# Side-chain substitutions in a minibinder for a MarR family regulator

The target was a MarR family transcriptional regulator from Alphaproteobacteria.

Target sequence: MEEIAAFGVLGNRLGLQLHYADVRVMAGLSARLAPLGVTPARATAIVYIGLHPGCDQTTLGRALGVNRASTVKAVDEMEALGAIERRPGRDRRTNALHLTAAGEALRARIEQETAVHDQEAFAALTAAERDQLSLLLAKLR

Starting binder sequence: GKYRVDYIVHAFPAANDYVLAFIDARVKDKNGEIVDLFLSKMEIKEKQLKKMVDALKNGEEVKLEDYDAMGKDGDETVDRKFEKIREYLQ

Predicted starting complex, target first:
């Protein structure tokens, strides 16, 4: 990874610092999730569907910030993985997305692995520093 | 043109032949000084990433949907960055 110092004054901008920290954290998360057969985005989608059973593809795509074609592909891949199923919605033109029993088990594994990853990724911070970082990030949301 | 763009690509393995890709597009003037920086993140199949980067280097229009890519902070945000980069190359 190229060091931030290579950017001179730009290296001190918090946005660039956040970017490279995100690169490092996300690379570790991706590696931890790969044995489960999911990318970070697919893991997010599985958790979302578990929290919002019955959501349709349009709602999922909007929540994930992805276009319609990418959403259809993600749903197809999660269905092929056995993690979700489509049920008839109240409007026959739409399908309600639900986790299968295997999808619920996968969601639990995702939540467990992300918790472990969170501890590893931020291990250089004390508990107090992690609490402070959480509060500071909340101000940016 | 007056500018050139250098692309630095970091790609990390993900499930199912996806990579988590970070593309740093560095816009440089004729003196080699960075005058703009575009940071993009996406999940994309490795073969598609190679095609996308080649298209970017050739100055072609790139939309994430055409590469089955999923932008980390939203597809439209990444597509807009690629449009702004092309504006420098006109």

All structures and binding outcomes described here were computed, and none was measured.

## Asp24 to Asn and Asp75 to Gly

With Asp24 to Asn and Asp75 to Gly applied to the binder, predicted binding was greatly reduced. Asp24 had hydrogen-bonded to target Tyr20, while Asp75, in the binder's second helix, had bonded to Gly65 and Asn67 in a target loop. The candidate could not be placed reliably on the target, so the cause remained unclear. The starting sequence remained the working design.

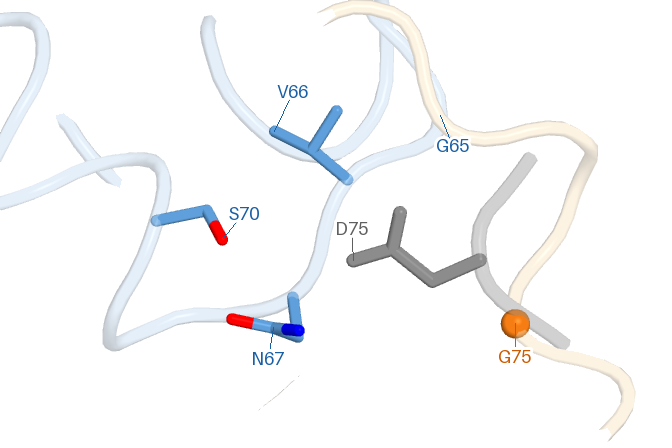
Asp75 to Gly, overlaid on the earlier pose near target Gly65 and Asn67, with the old side chain in gray, the new residue in orange and the target in blue. The close-ups each come from a single predicted structure, whose polar contacts are dashed; only those that persist from model to model count as bonds in the text.

## Leu20 to Lys and Asp75 to Ala

The candidate carrying Leu20 to Lys and Asp75 to Ala was classed as strongly affinity-reducing in the prediction. Leu20, on the binder's second strand, had rested against target Met26. No dependable complex emerged, but a charge beside that methionine may have been costly, and alanine lacked the hydrogen-bonding side chain of Asp75. Neither substitution was kept.

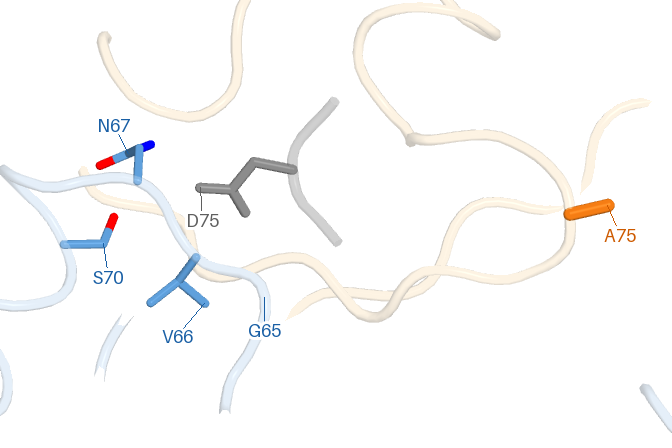
Asp75 to Ala, superimposed on the earlier pose beside target Gly65, Val66, Asn67 and Ser70.

## Ala15 to Gln and Leu20 to Tyr

On changing Ala15 to Gln and Leu20 to Tyr, computed binding went down sharply. Ala15 had fitted against target Gly37 and Val38, and Leu20 against target Met26. Both replacements were larger and more polar, which suggested crowding, although there was no trustworthy arrangement in which to check this. The working design was unchanged.

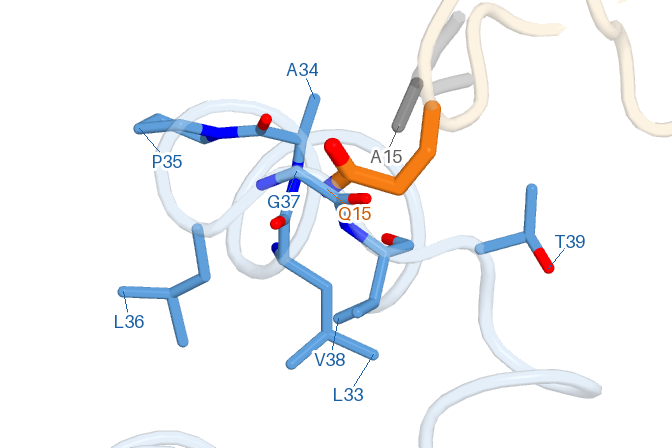
Ala15 to Gln, overlaid on the earlier pose along target residues Leu33 through Thr39.

## Pro13 to Leu and Glu43 to Leu

Pro13 to Leu with Glu43 to Leu seemed to hurt modelled binding severely, and the pair was dropped. The backbone of Pro13 had hydrogen-bonded to target Ser30. Glu43, on the third strand, had bonded to target Thr39 and the backbone of target Ala41. A leucine side chain could supply neither of the glutamate's bonds, a plausible liability, though the candidate's position on the target was unresolved.

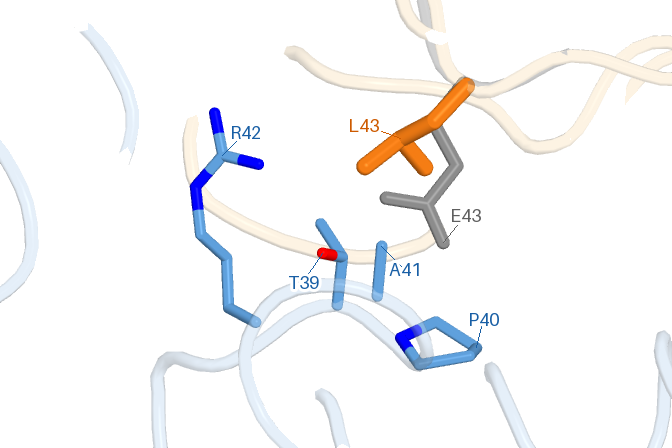
Glu43 to Leu, placed on the earlier pose near target Thr39, Pro40, Ala41 and Arg42.

## Phe12 to Thr and Leu37 to Gly

The binder was modified through Phe12 to Thr and Leu37 to Gly, and its expected affinity fell steeply. Phe12 had covered Val23 and Ala27 on a target helix, whereas Leu37 had only grazed target Phe7 and Leu16. Both substitutions removed nonpolar surface, and glycine may also have loosened the third strand. No convincing binding mode was found, and neither was retained.

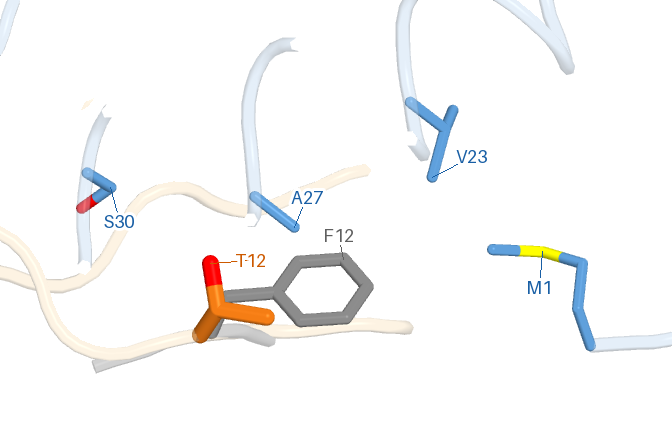
Phe12 to Thr, overlaid on the earlier pose beside target Val23, Ala27 and Ser30.

## Arg26 to Leu and Asp75 to Asn

With Arg26 to Leu and Asp75 to Asn applied, predicted binding was enhanced. Leu26 gave up the arginine's salt bridge to target Glu2 but still lay against target Phe7. Asn75 lost the hydrogen bonds to target Gly65 and Asn67, and binder Ala69 lost its backbone bond to target Ser70. Meanwhile, binder His10 and Leu37 settled against target Tyr20 and Leu16, respectively.

Better nonpolar packing may have outweighed the polar losses, but the two substitutions could not be judged separately. This candidate became the working design.

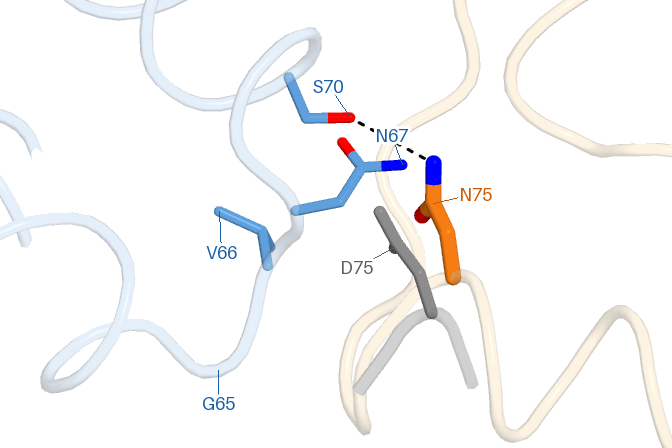
Asp75 to Asn, shown with target Gly65, Val66, Asn67 and Ser70.

## Asp68 to Gly and Asp73 to Asn

The pairing of Asp68 to Gly and Asp73 to Asn was computed to be roughly affinity-neutral. Both positions lay in binder loops. Gly68 lost a faint contact with target Lys73, and Asn73 brushed target Gly65 much as the aspartate had. Such marginal contacts were consistent with the lack of effect, and the working design stood.

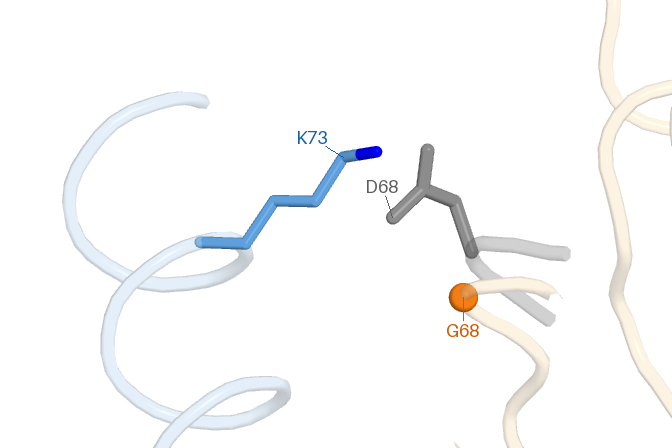
Asp68 to Gly, shown with target Lys73.

## Leu39 to Phe and Asn75 to Gly

After Leu39 to Phe and Asn75 to Gly, modelled binding went up. Phe39 met the same target residues as the leucine, Leu16 and His19, perhaps covering them better with its ring. Gly75 made no lasting contact, but the asparagine had made little.

Elsewhere, binder Tyr18 gained packing and Glu43 a salt bridge with target Arg42, and binder Ala69 recovered its bond to target Ser70. Binder Phe22 and Leu37 lost their packing against target Asp22 and Leu16, respectively. Both substitutions entered the working design.

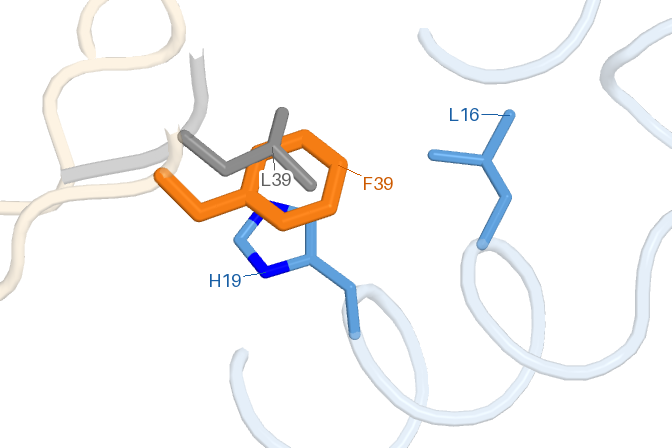
Leu39 to Phe, shown with target Leu16 and His19.

## Pro13 to Gln and Met70 to Gln

Pro13 to Gln with Met70 to Gln appeared to weaken predicted binding. Gln13 preserved the backbone bond to target Ser30. Gln70, on the fourth strand, stayed against target Val66 and Ser70 but hydrogen-bonded to target Arg42, where methionine had packed. That arginine lost its salt bridge to binder Glu43 and its packing with Tyr18, and binder Ile8 left target Phe7. The new bond may have displaced more useful interactions, and the candidate was set aside.

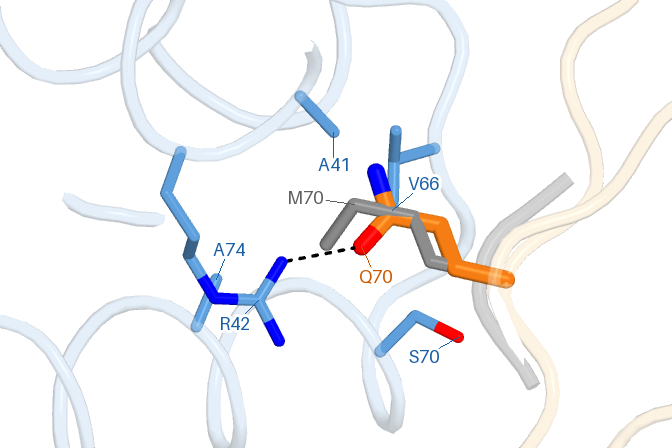
Met70 to Gln, shown with target Arg42, Val66 and Ser70.

## Ala14 to His and Leu26 to Ile

When the binder was altered through Ala14 to His and Leu26 to Ile, its computed affinity fell far below that of the working design. Ala14 had touched target Thr39; histidine also reached target Pro40 and hydrogen-bonded to target Ser30. Ile26 remained against target Phe7. However, binder Ala15 and Met70 lost their packing against target Val38 and Arg42, respectively, so the larger residue at position 14 may have shifted the fit. Neither substitution was kept.

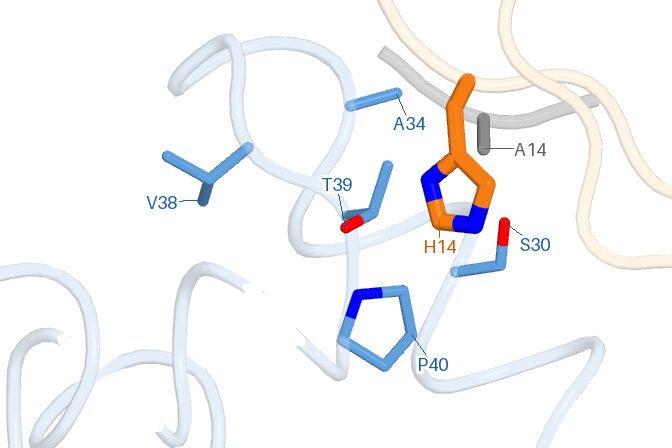
Ala14 to His, shown with target Ser30, Thr39 and Pro40.

## Ala15 to Lys and Ile34 to Leu

With Ala15 to Lys and Ile34 to Leu in place, binding was expected to be much weaker. Ala15 had sat against target Gly37 and Val38, and Ile34, in a binder loop, against target Phe7 and Leu10. A long, charged lysine may have fitted poorly where a methyl group had sufficed, although the complex was too uncertain to show this. The pair was rejected.

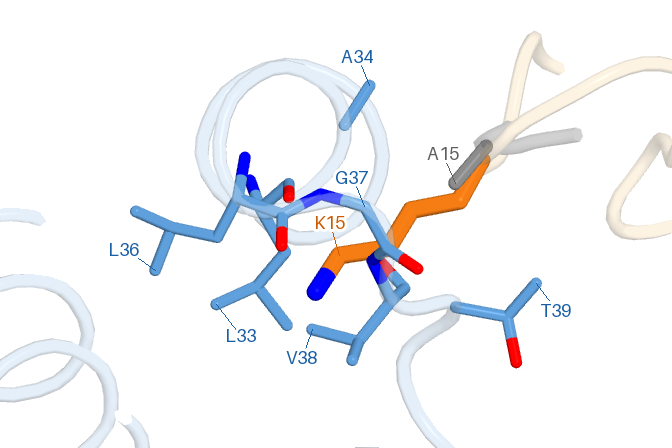
Ala15 to Lys, superimposed on the earlier pose near target Gly37, Val38 and Thr39.

## Leu26 to Phe and Glu65 to Arg

The prediction classed Leu26 to Phe with Glu65 to Arg as affinity-reducing. Phe26 still met target Phe7, but Arg65 lost the contact that the glutamate had made with target Ala69. Binder Ile8 and His10 parted from target Phe7 and Glu3, respectively, and binder Tyr18 lost its hydrogen bond to target Arg42. The bulkier ring or the reversed charge could have been responsible, and neither was carried forward.

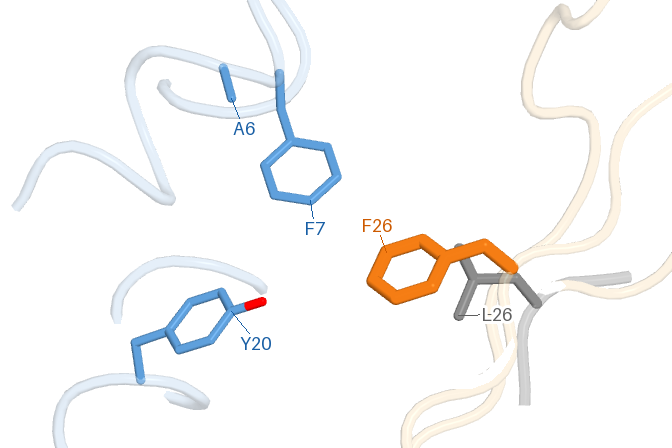
Leu26 to Phe, shown with target Ala6, Phe7 and Tyr20.

## Ala15 to Ser and Glu43 to Leu

Following Ala15 to Ser and Glu43 to Leu, predicted binding dropped a long way. Serine added polarity beside target Gly37 and Val38. Leucine removed the carboxylate of a residue that had bonded to target Thr39 and Ala41 and paired with target Arg42. As in the earlier candidate containing Leu43, no reliable complex formed, which cast suspicion on that substitution without isolating it. The working design stood.

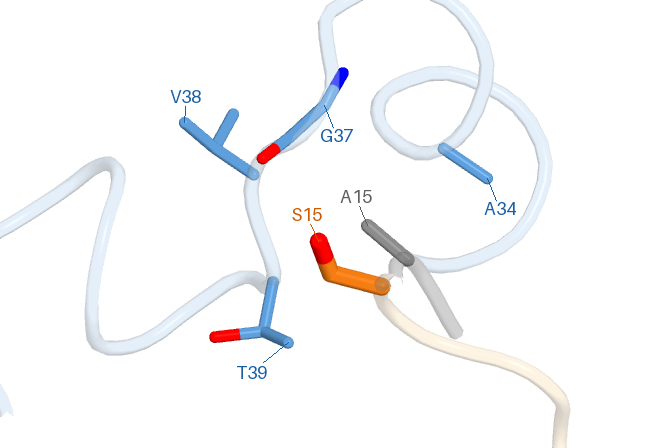
Ala15 to Ser, overlaid on the earlier pose near target Ala34, Gly37, Val38 and Thr39.

## Ala14 to Leu and Gly71 to Glu

Ala14 to Leu with Gly71 to Glu seemed to do great harm to computed binding. Leu14 extended beyond target Thr39 to Ser30 and Pro40, while Glu71, like the glycine, only skimmed target Gly65 and Val66. Binder Pro13 and Asn16 lost their hydrogen bonds to target Ser30 and Gly37, respectively, and binder Tyr18 its packing against target Arg42. Bulk at position 14 again appeared to gain contact at its neighbours' expense, and the candidate was dropped.

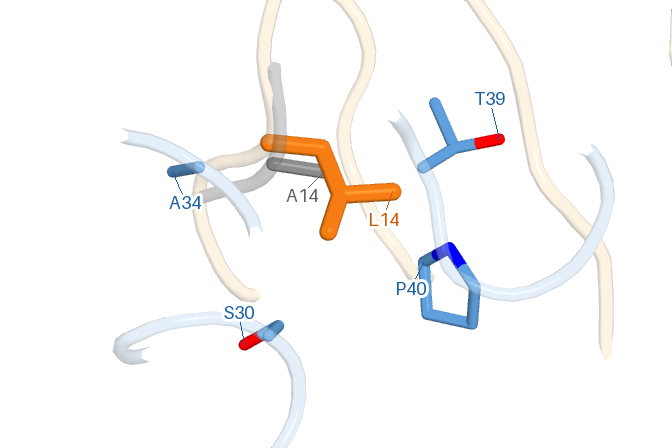
Ala14 to Leu, shown with target Ser30, Ala34, Thr39 and Pro40.

## Lys72 to Leu and Gly75 to Asp

The binder was changed through Lys72 to Leu and Gly75 to Asp, and its predicted affinity rose. Lys72, in a loop, had leaned on target Leu64, whereas leucine only lightly touched target Met26 and Ala41. Asp75, the starting residue, restored the backbone bond to target Gly65 and the bonds to target Asn67, and rested against target Val66. This network offered the likelier explanation, although Leu72 may have contributed. Both substitutions were kept.

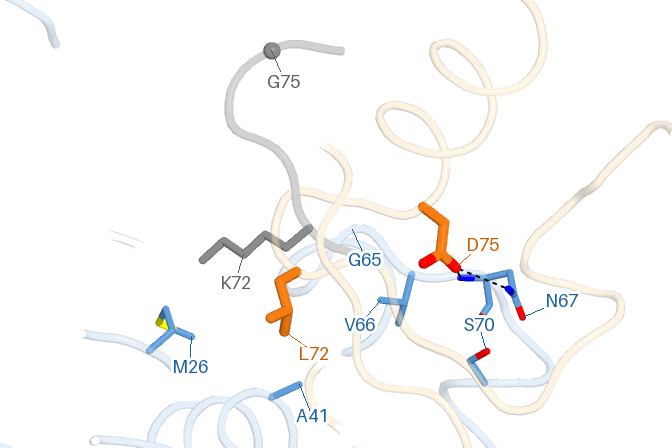
Gly75 to Asp and Lys72 to Leu, with the old binder overlaid on the new pose near target Met26, Ala41, Gly65 and Asn67.

## Ala14 to Ser and Phe39 to Pro

With Ala14 to Ser and Phe39 to Pro applied, modelled binding was reduced. Ser14 hydrogen-bonded to target Ser30, which alanine had scarcely reached. Pro39 kept contact with target His19 but lost target Leu16 and, lacking a backbone amide hydrogen, may have disturbed its strand. Binder His10 left target Tyr20, and binder Asp68 exchanged a salt bridge with target Lys73 for proximity to the like charge of target Glu77. Neither substitution was adopted.

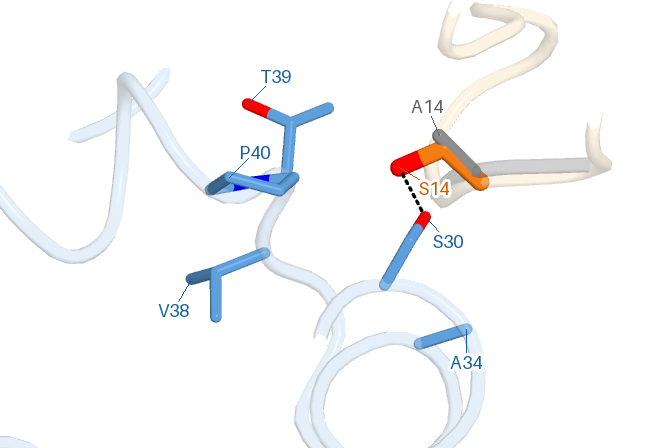
Ala14 to Ser, shown with target Ser30, Ala34 and Thr39.

## The resulting design

The best design was the candidate that introduced Lys72 to Leu and Gly75 to Asp. It differed from the start by Arg26 to Leu, Leu39 to Phe and Lys72 to Leu. Its predicted binding was far better than the start's, and its interface was modelled with confidence.

Final binder sequence: GKYRVDYIVHAFPAANDYVLAFIDALVKDKNGEIVDLFFSKMEIKEKQLKKMVDALKNGEEVKLEDYDAMGLDGDETVDRKFEKIREYLQ

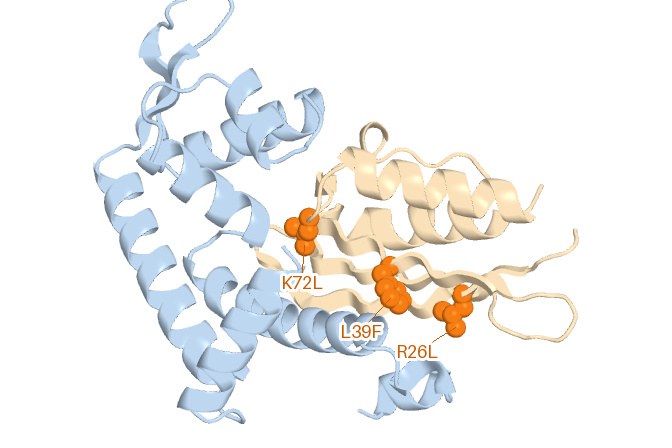
The final complex, with the target in pale blue, the binder in pale orange and the side chains that differ from the start as orange spheres.

## What the target asked of a binder

The predictions favored nonpolar side chains facing the target's helices. Binder Ile8, Leu26, Ile34 and Leu37 gathered around target Phe7, and binder Phe39 covered target Leu16 and His19. Binder Phe12, Leu20 and Phe22 spanned target Val23, Met26 and Ala27.

They also favored specific polar partners. Binder Glu43 engaged target Thr39, Ala41 and Arg42, binder Tyr18 bonded to target Arg42 and Glu77, and binder Asp75 held the target loop from Gly65 through Asn67. That last anchor appeared useful but dispensable, since improved candidates also carried asparagine or glycine there. Binder Asp24 bonded to target His19 and Tyr20, while binder Lys41 and Asp68 formed salt bridges with target Asp22 and Lys73, respectively.

Alanine was preferred at binder positions 14 and 15, where every candidate with a larger residue fared worse. The predictions also argued against leucine at 43, threonine at 12, lysine or tyrosine at 20, glutamine at 70, and glycine at 37 or proline at 39 within the third strand. Because substitutions always came in pairs, each preference remained an inference. Overall, the predictions favored adding nonpolar coverage while preserving the network around target Thr39 and Arg42.